Side-chain replacements in a minibinder against a Lentzea DUF222 domain-containing protein

The target, a DUF222 domain-containing protein from Lentzea (possibly a single domain of it): MDVVEVLDALAYHEKQVAYHQAQGLWILADYALACEGEEFFDAEIAAAMHWTSAWTSHQIALALDLASKLPRTLDALEKGEIDLYKARVLHDSTMPLSADLAAQVEERVLAKAEGRTGAQVRRLAGRVVMRVDPDGHVFDDPPPF

The starting binder, 88 residues long: SRELRLLAVIVRIQRMLSERGFSSDSRWKVWKIFDDFGESGAPVNDESKERLFEAISAVLRNDPVAEYTDEDRRELRRLLDAYVEASR

Co-folded model of the target and the binder:
Amino acid sequence: MDVVEVLDALAYHEKQVAYHQAQGLWILADYALACEGEEFFDAEIAAAMHWTSAWTSHQIALALDLASKLPRTLDALEKGEIDLYKARVLHDSTMPLSADLAAQVEERVLAKAEGRTGAQVRRLAGRVVMRVDPDGHVFDDPPPF
Amino acid sequence: SRELRLLAVIVRIQRMLSERGFSSDSRWKVWKIFDDFGESGAPVNDESKERLFEAISAVLRNDPVAEYTDEDRRELRRLLDAYVEASR
Repeated sequence: MDVVEVLDALAYHEKQVAYHQAQGLWILADYALACEGEEFFDAEIAAAMHWTSAWTSHQIALALDLASKLPRTLDALEKGEIDLYKARVLHDSTMPLSADLAAQVEERVLAKAEGRTGAQVRRLAGRVVMRVDPDGHVFDDPPPF
Repeated sequence: SRELRLLAVIVRIQRMLSERGFSSDSRWKVWKIFDDFGESGAPVNDESKERLFEAISAVLRNDPVAEYTDEDRRELRRLLDAYVEASR
């Protein structure tokens, strides 16, 4: 098997992983919203999935954000244009921003994410945030909900 | 809480739009309509429901890929009815 065939097969499977991760995030968002107000639902998820408490909390927050404020990021993950790490970078970097500013960051970062490592995407996201919100008032409005 | 019940309906709308092939740009515009409505402080009632339906419909009619069908309109109305109910 030549190198091109091996790399194509690897890329195909990586895109399948990203697709299924996007589906899991949809499910997690639905479950978290259905269980709102119930004690220990995070702990039930963590136990069932064998995730740490910190990872579980991050995955729930990510799922809710991608399913609402960041649909372009979720779409990119579903199509395998970005991986989960890059989706998380977009979530983390835009979480304190208004919907309009978050959308500007999302658009600019996604347009340049192809061919970049996760670390490069993180640095790019940081630069874009500084450009769209130079005054640093990132907590003026809480996320919707 | 009330905010989470409303978000739950918004996420159901987002999932419906995704399943029916509407673009992520259209889905973002729909999210923005809800975000702006929430910021406005306007009451959630039958009048605001109709304004939301009209605004969302305008976005979906202009989607570059998906067709906005009568079935889609009916489902959107059902989900907006749920939105009003969740606001109570």

The site is mostly helical. The binder's first helix lies along target W26, D30, L33, E36 and A67, while its second meets target S68, K69, P71, R72, D75, D100 and A103. All structures and outcomes here come from computational prediction, not measurement, and real binding may differ.

Every replacement is in the binder. Each mutant is built from and compared with the parent sequence, meaning the most favorable design up to that point.

Mutant 1 is L4R/V11I/R27W. In the parent sequence, L4 rests against target E36, V11 against target L33 and A67, and R27 against target P71. The combination is predicted to weaken binding. R4 only grazes the target, I11 trades target L33 for L64, and W27 spreads over target W26, P71 and D75. Binder S24 gains a hydrogen bond to target D75, but binder S1 and L7 lose their contacts. The start of the first helix seems to loosen, though no single replacement can be blamed.

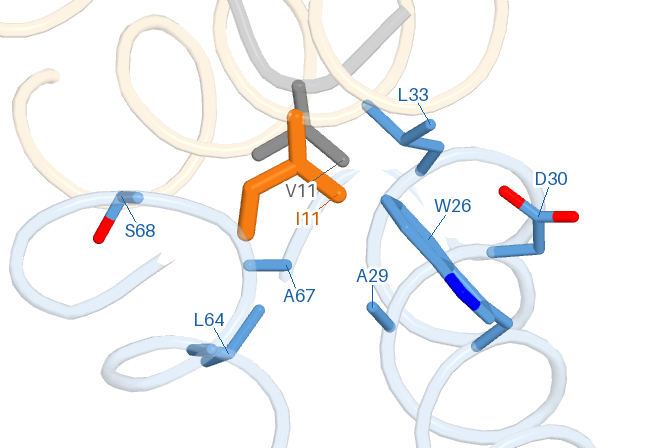
V11I near target L33, L64 and A67, with the old side chain gray, the new one orange and target residues blue. Each close-up shows one of several predicted models, with close polar atoms joined by dashes; the description keeps to bonds found in a majority of the models.

Mutant 2 is S1Q/E3A/A8V. S1 makes a backbone hydrogen bond with target E36, E3 has no lasting partner, and A8 touches target L33. Weaker binding is predicted. Q1 loses the hydrogen bond and A3 stays free. V8 still meets target L33, but binder V11 leaves target A67, perhaps because the branched valine needs more room than alanine and nudges the helix.

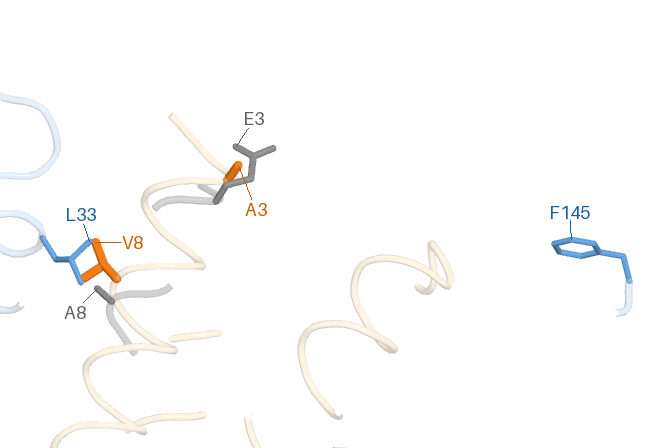
A8V and E3A with target L33 and F145.

Mutant 3 is L7Q/R27K/K32H. L7 lies against target L33, R27 against target P71, and K32 forms a salt bridge with target D100. This mutant is predicted to weaken binding greatly, and no reliable bound arrangement emerges. Glutamine makes a hydrophobic contact polar, and histidine is shorter than lysine and mostly uncharged. Either could be costly, as could the loss of arginine.

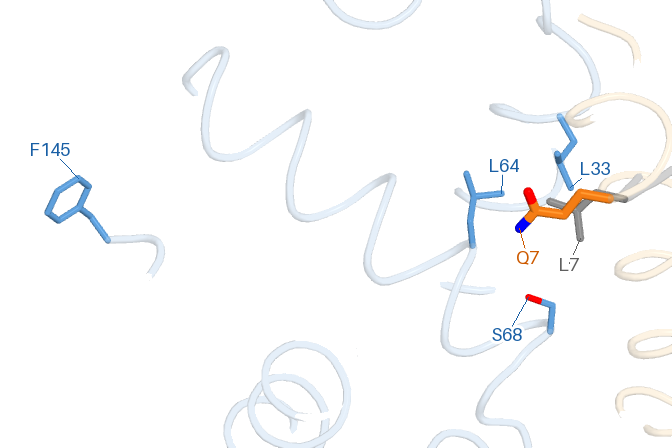
L7Q with target L33, L64, S68 and F145.

Mutant 4 is L7F/R15K/W31E. L7 touches target L33, R15 lies on target W26 and pairs with D30, and W31 covers target S68 and K69. The prediction is a large loss of binding, with the binder's placement uncertain. Lysine keeps the charge but lacks arginine's flat guanidinium group, glutamate replaces a broad ring with a charge, and phenylalanine adds bulk. Their effects cannot be separated.

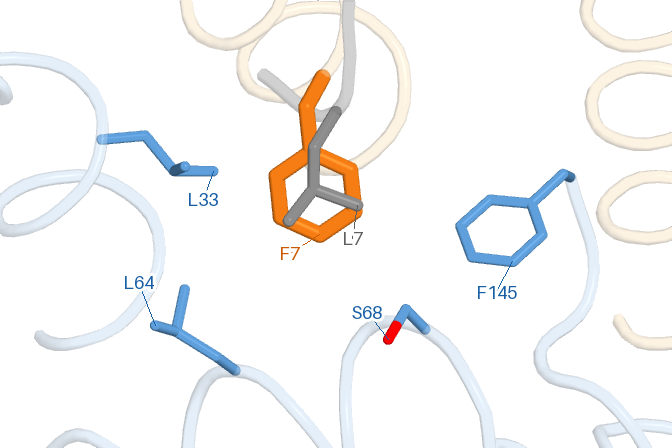
L7F with target L33, L64, S68 and F145.

Mutant 5 is V11I alone, at the valine that contacts target L33 and A67. Predicted binding is essentially unchanged, so the parent sequence stays. I11 keeps both partners and also reaches target L64. This hydrophobic patch appears to have room for another carbon, and V11I by itself is unlikely to explain mutant 1.

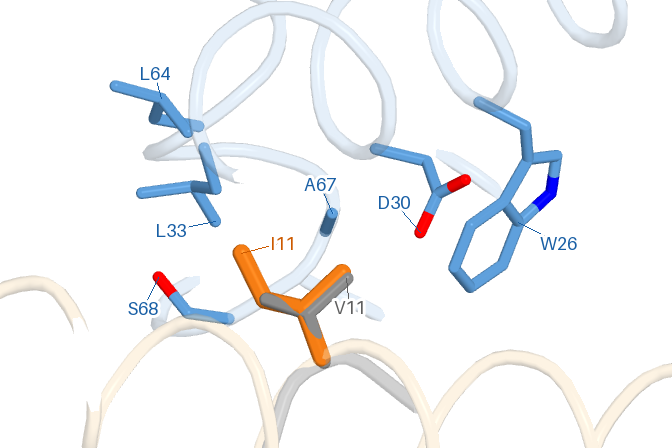
V11I with target L33, L64, A67 and S68.

Mutant 6 is L4F/L7A/R27I. The original side chains meet target E36, L33 and P71, respectively. Together the replacements are predicted to weaken binding. Each new residue keeps its partner, but the binder shifts: R15 and K32 lose their salt bridges to target D30 and D100, and binder S18 leaves target W26. Changing side-chain sizes probably reseats the helices, at the expense of contacts elsewhere.

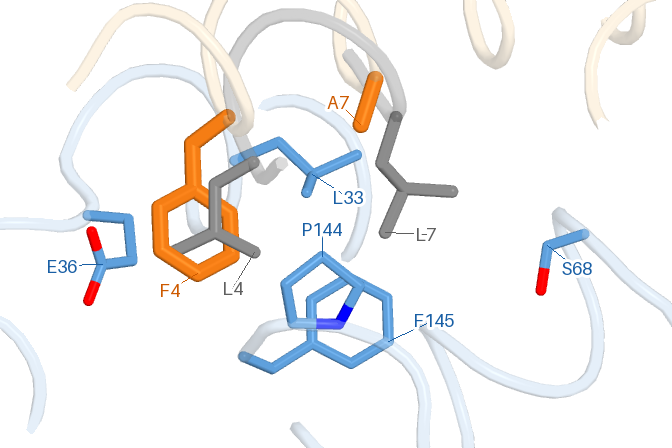
L4F and L7A with target L33, E36 and F145.

Mutant 7 is R15E, at the arginine that lies on target W26 and forms a salt bridge with target D30. This one replacement is predicted to weaken binding severely, leaving no dependable model of the complex. Glutamate would put a negative charge beside the target's aspartate and offer less surface to the tryptophan. Charge reversal is the likely cause.

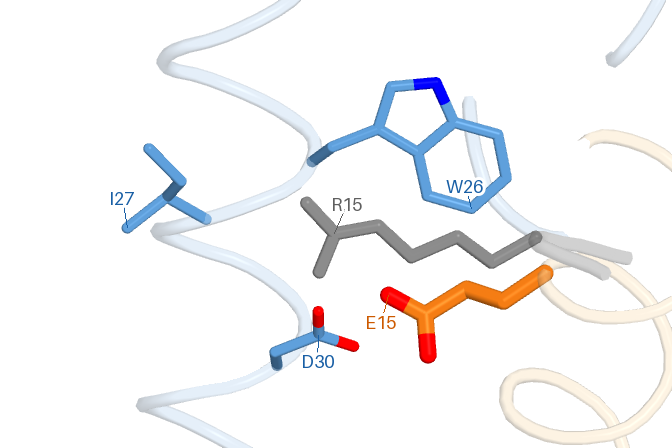
R15E with target W26, I27 and D30.

Mutant 8 is D35Y. This aspartate in the second helix only brushes target A99. Binding is predicted to stay about level, and the replacement is not kept. The tyrosine makes fuller contact with target A99, but covering so small a side chain apparently adds little.

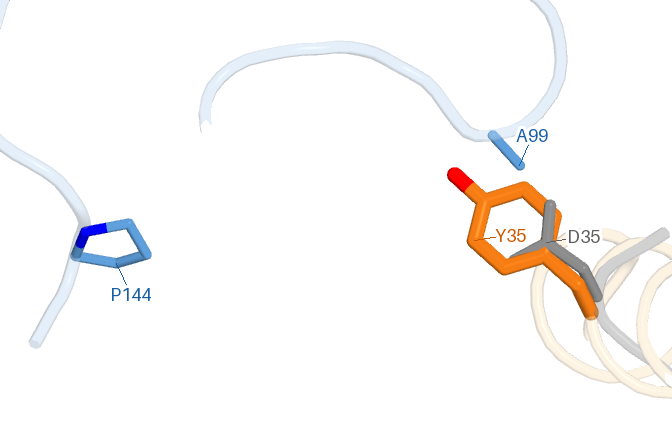
D35Y with target A99 and P144.

Mutant 9 is E3Q/L7P/S18A. E3 has no regular partner, L7 contacts target L33, and S18 contacts target W26. The set is predicted to weaken binding. Q3 stays free and A18 keeps its contact, but P7 scarcely reaches target L33 and binder S1 loses its hydrogen bond. Binder W28 and W31 pick up target R72 and A99, respectively. Proline cannot donate a backbone hydrogen bond and may distort the first helix, which makes it a plausible but unproven cause.

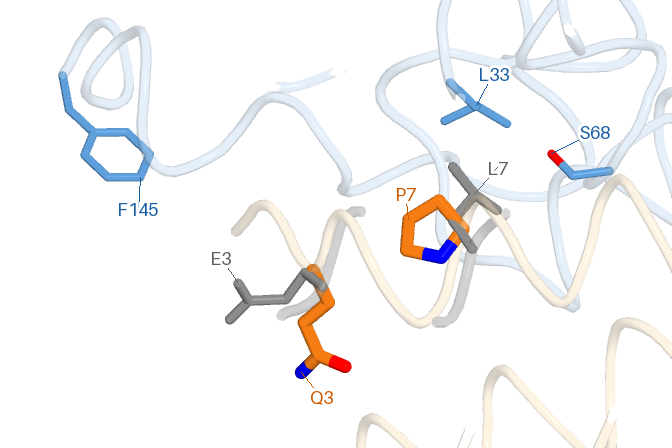
L7P and E3Q with target L33, S68 and F145.

Mutant 10 is S1E/V11A/R15A. S1 hydrogen-bonds to target E36, V11 sits against target L33 and A67, and R15 engages target W26 and D30. Predicted binding falls sharply, and the binder finds no convincing position. The alanines remove hydrophobic surface and a salt bridge, while E1 could repel target E36. The result fits a need for R15 without isolating it.

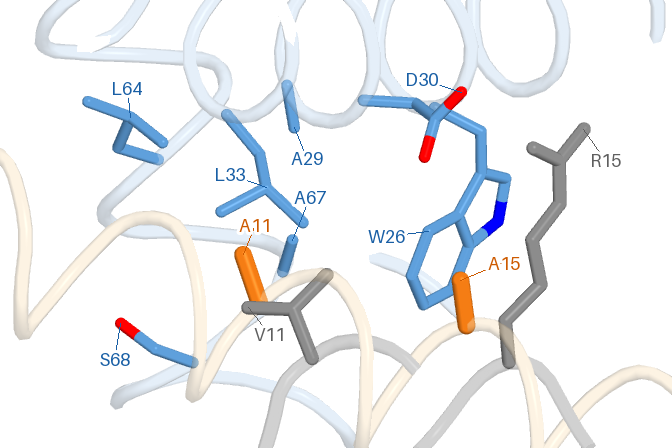
V11A and R15A with target W26, D30, L33 and A67.

Mutant 11 is Q14V/W28I/W31N. Q14 touches target W26, W28 lies across target P71 and A103, and W31 covers target S68 and K69. These replacements are predicted to weaken binding greatly, and the modelled complex is too uncertain to read. Removing both rings probably strips much of the contact surface from the second helix, although Q14V may contribute.

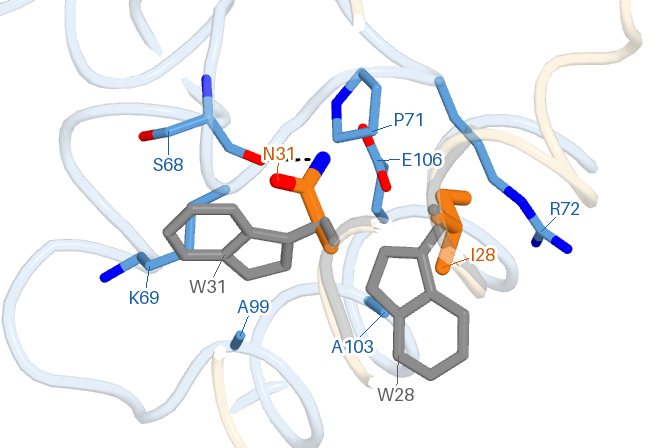
W28I and W31N with target S68, K69, P71 and A103.

Mutant 12 is E3I/Q14Y/E39H. Of the original residues, only Q14 has a steady partner, target W26. Much weaker binding is predicted, again without a trustworthy placement. Position 14 is the natural suspect, since a tyrosine might crowd the target's tryptophan, but it is not tested alone.

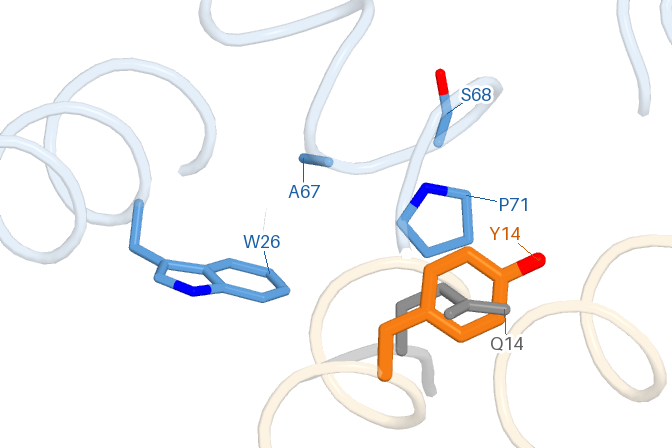
Q14Y with target W26, A67, S68 and P71.

Mutant 13 is W31Y, at the tryptophan covering target S68 and K69. It is predicted to strengthen binding and becomes the parent sequence. Y31 has the same partners, so the contacts do not explain the gain. A smaller ring may fit better while keeping the aromatic face that glutamate and asparagine lack in mutants 4 and 11.

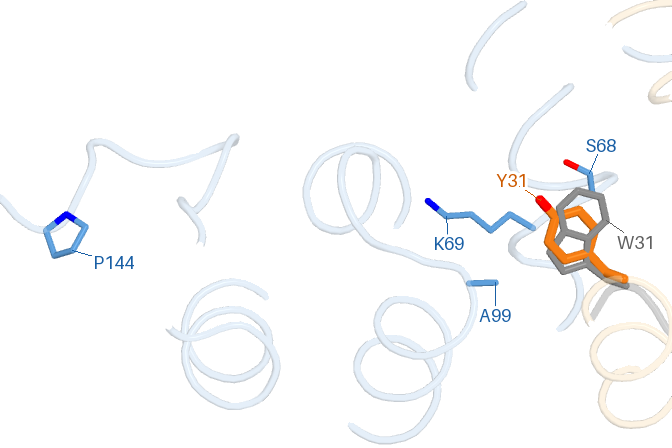
W31Y with target S68, K69, A99 and P144.

Mutant 14 is S18R, made in the new parent sequence, where the serine touches target W26. The replacement is predicted to weaken binding. Yet R18 keeps that contact, hydrogen-bonds to target Q23 and forms a salt bridge with target E78. The cost of ordering a long side chain and stripping water from its charge may outweigh these additions.

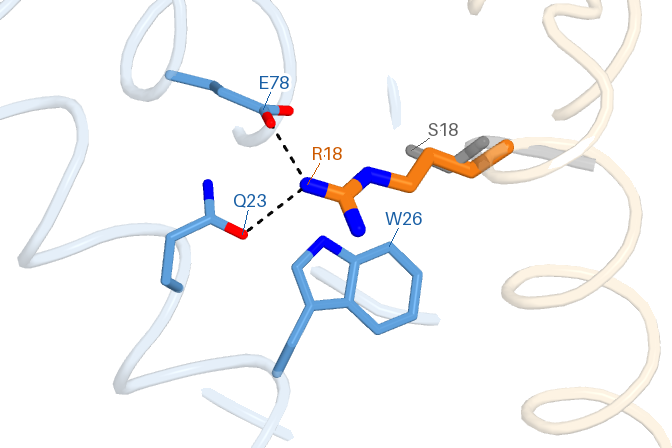
S18R with target Q23, W26 and E78.

Mutant 15 is L4R/V11I/E39K. L4 meets target E36, V11 meets target L33 and A67, and E39 has no consistent partner. Stronger binding is predicted, and all three replacements join W31Y in the parent sequence. R4 lies against target L33 and E36, I11 fits among target L33, L64, A67 and S68, and K39 stays free. Added positive charge may suit this acidic target, but credit cannot be assigned. Mutant 1 also carries L4R/V11I, so the pair's effect seems to depend on the residues around it.

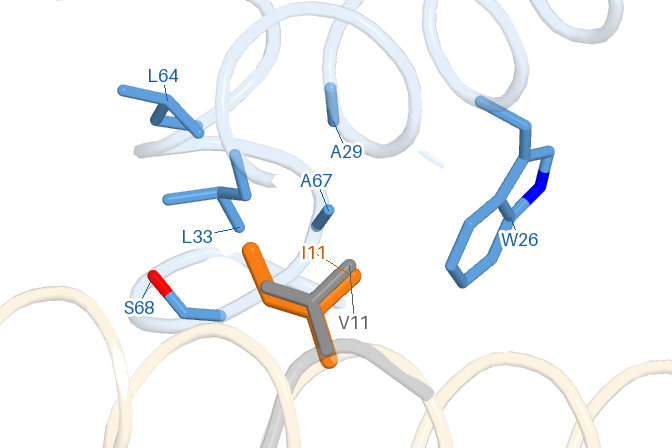
V11I with target L33, L64, A67 and S68.

Mutant 16 is S24A/D35Y/G38A. S24 contacts target R72 and D75, D35 skims target A99, P143 and F145, and G38 skims target P144. No clear change in binding is predicted, so the parent sequence stands. A24 keeps its partners, Y35 settles more fully against its own, and A38 meets target P144 and F145. Binder E3 and L7 also reach target F145. Most of these additions involve the target's C-terminal loop, which may be too mobile to reward them.

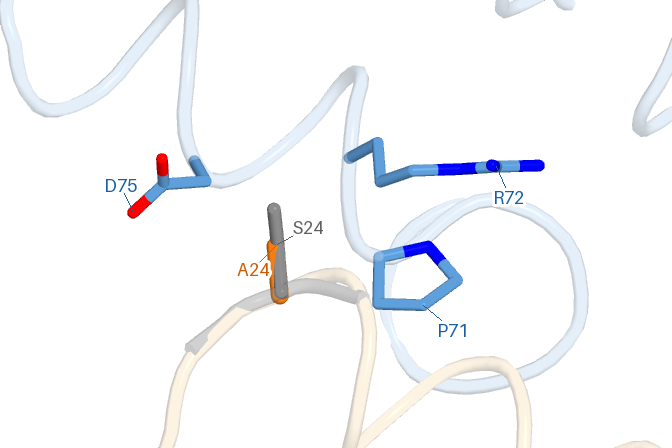
S24A with target P71, R72 and D75.

Mutant 17 is S18R/S24A/D35Y. S18 touches target W26, S24 touches target R72 and D75, and D35 lightly contacts target A99, P143 and F145. The combination is predicted to weaken binding. R18 again reaches target Q23 and E78, A24 adds target P71, and Y35 lies against target A99, P144 and F145 while hydrogen-bonding to D140. Binder R15 and K39 gain contact with target D30 and P144, respectively, but binder Q14 leaves target W26. S18R is the likeliest cause, given its effect alone in mutant 14.

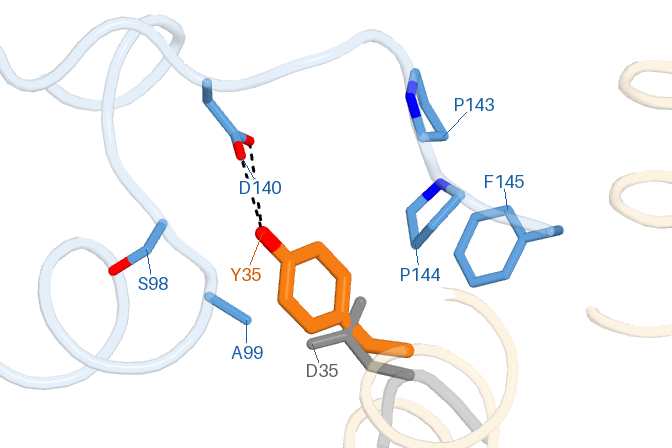
D35Y with target A99, D140, P144 and F145.

Mutant 18 is D35Y alone, where the aspartate now grazes target A99, P143 and F145. Predicted binding holds roughly steady, and the replacement is not retained. Y35 contacts the same residues more fully and hydrogen-bonds to target D140. As in mutant 8, the position appears to tolerate a ring without benefiting from it.

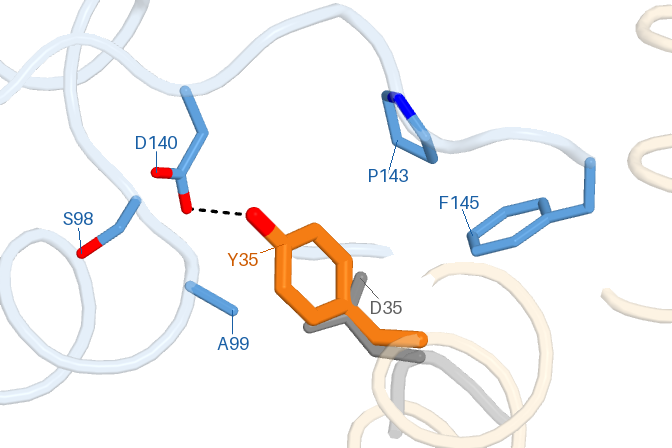
D35Y with target A99, D140, P143 and F145.

The best design overall is mutant 15, which differs from the start by L4R/V11I/W31Y/E39K. It is predicted to bind much more strongly than the starting binder, and its interface is modelled with confidence.

Its sequence: SRERRLLAVIIRIQRMLSERGFSSDSRWKVYKIFDDFGKSGAPVNDESKERLFEAISAVLRNDPVAEYTDEDRRELRRLLDAYVEASR

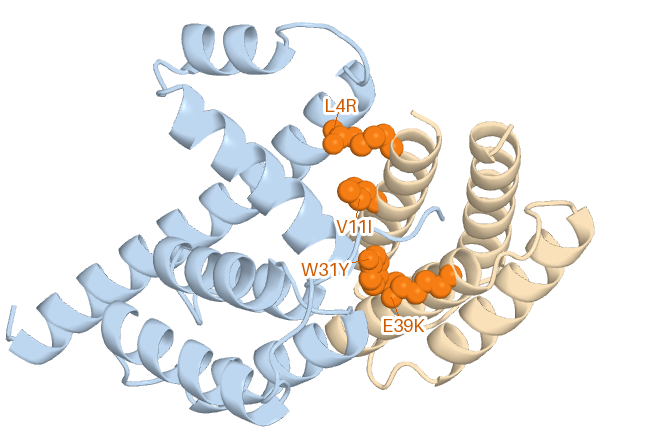
The whole final complex, with the target pale blue, the binder pale orange and the side chains that differ from the start as orange spheres.

Along the binder's first helix, the predictions favor hydrophobic side chains around target L33: leucine at 7, alanine at 8, and valine or isoleucine at 11. They favor Q14, R15 and a small residue at 18 beside target W26. Every mutant that replaces R15 is predicted to bind far more weakly, although only R15E is tested alone and the final model shows this arginine against target W26 without its salt bridge to D30. Binder R4 and K39 are favored only as part of a combination.

Along the second helix, the predictions favor an aromatic ring at 31, with tyrosine preferred to tryptophan over target S68 and K69. The final design also retains R27 and W28 against target P71, and salt bridges from binder D25 and K32 to target R72 and D100, though none of these is tested individually.

The predictions argue against a negative charge at binder position 15 and arginine at 18. Less certainly, they disfavor proline or a polar residue at 7, replacing Q14, and losing the rings at 28 and 31. The final binder also meets target P144 and F145, but further contact with that loop through position 35 brings no predicted gain.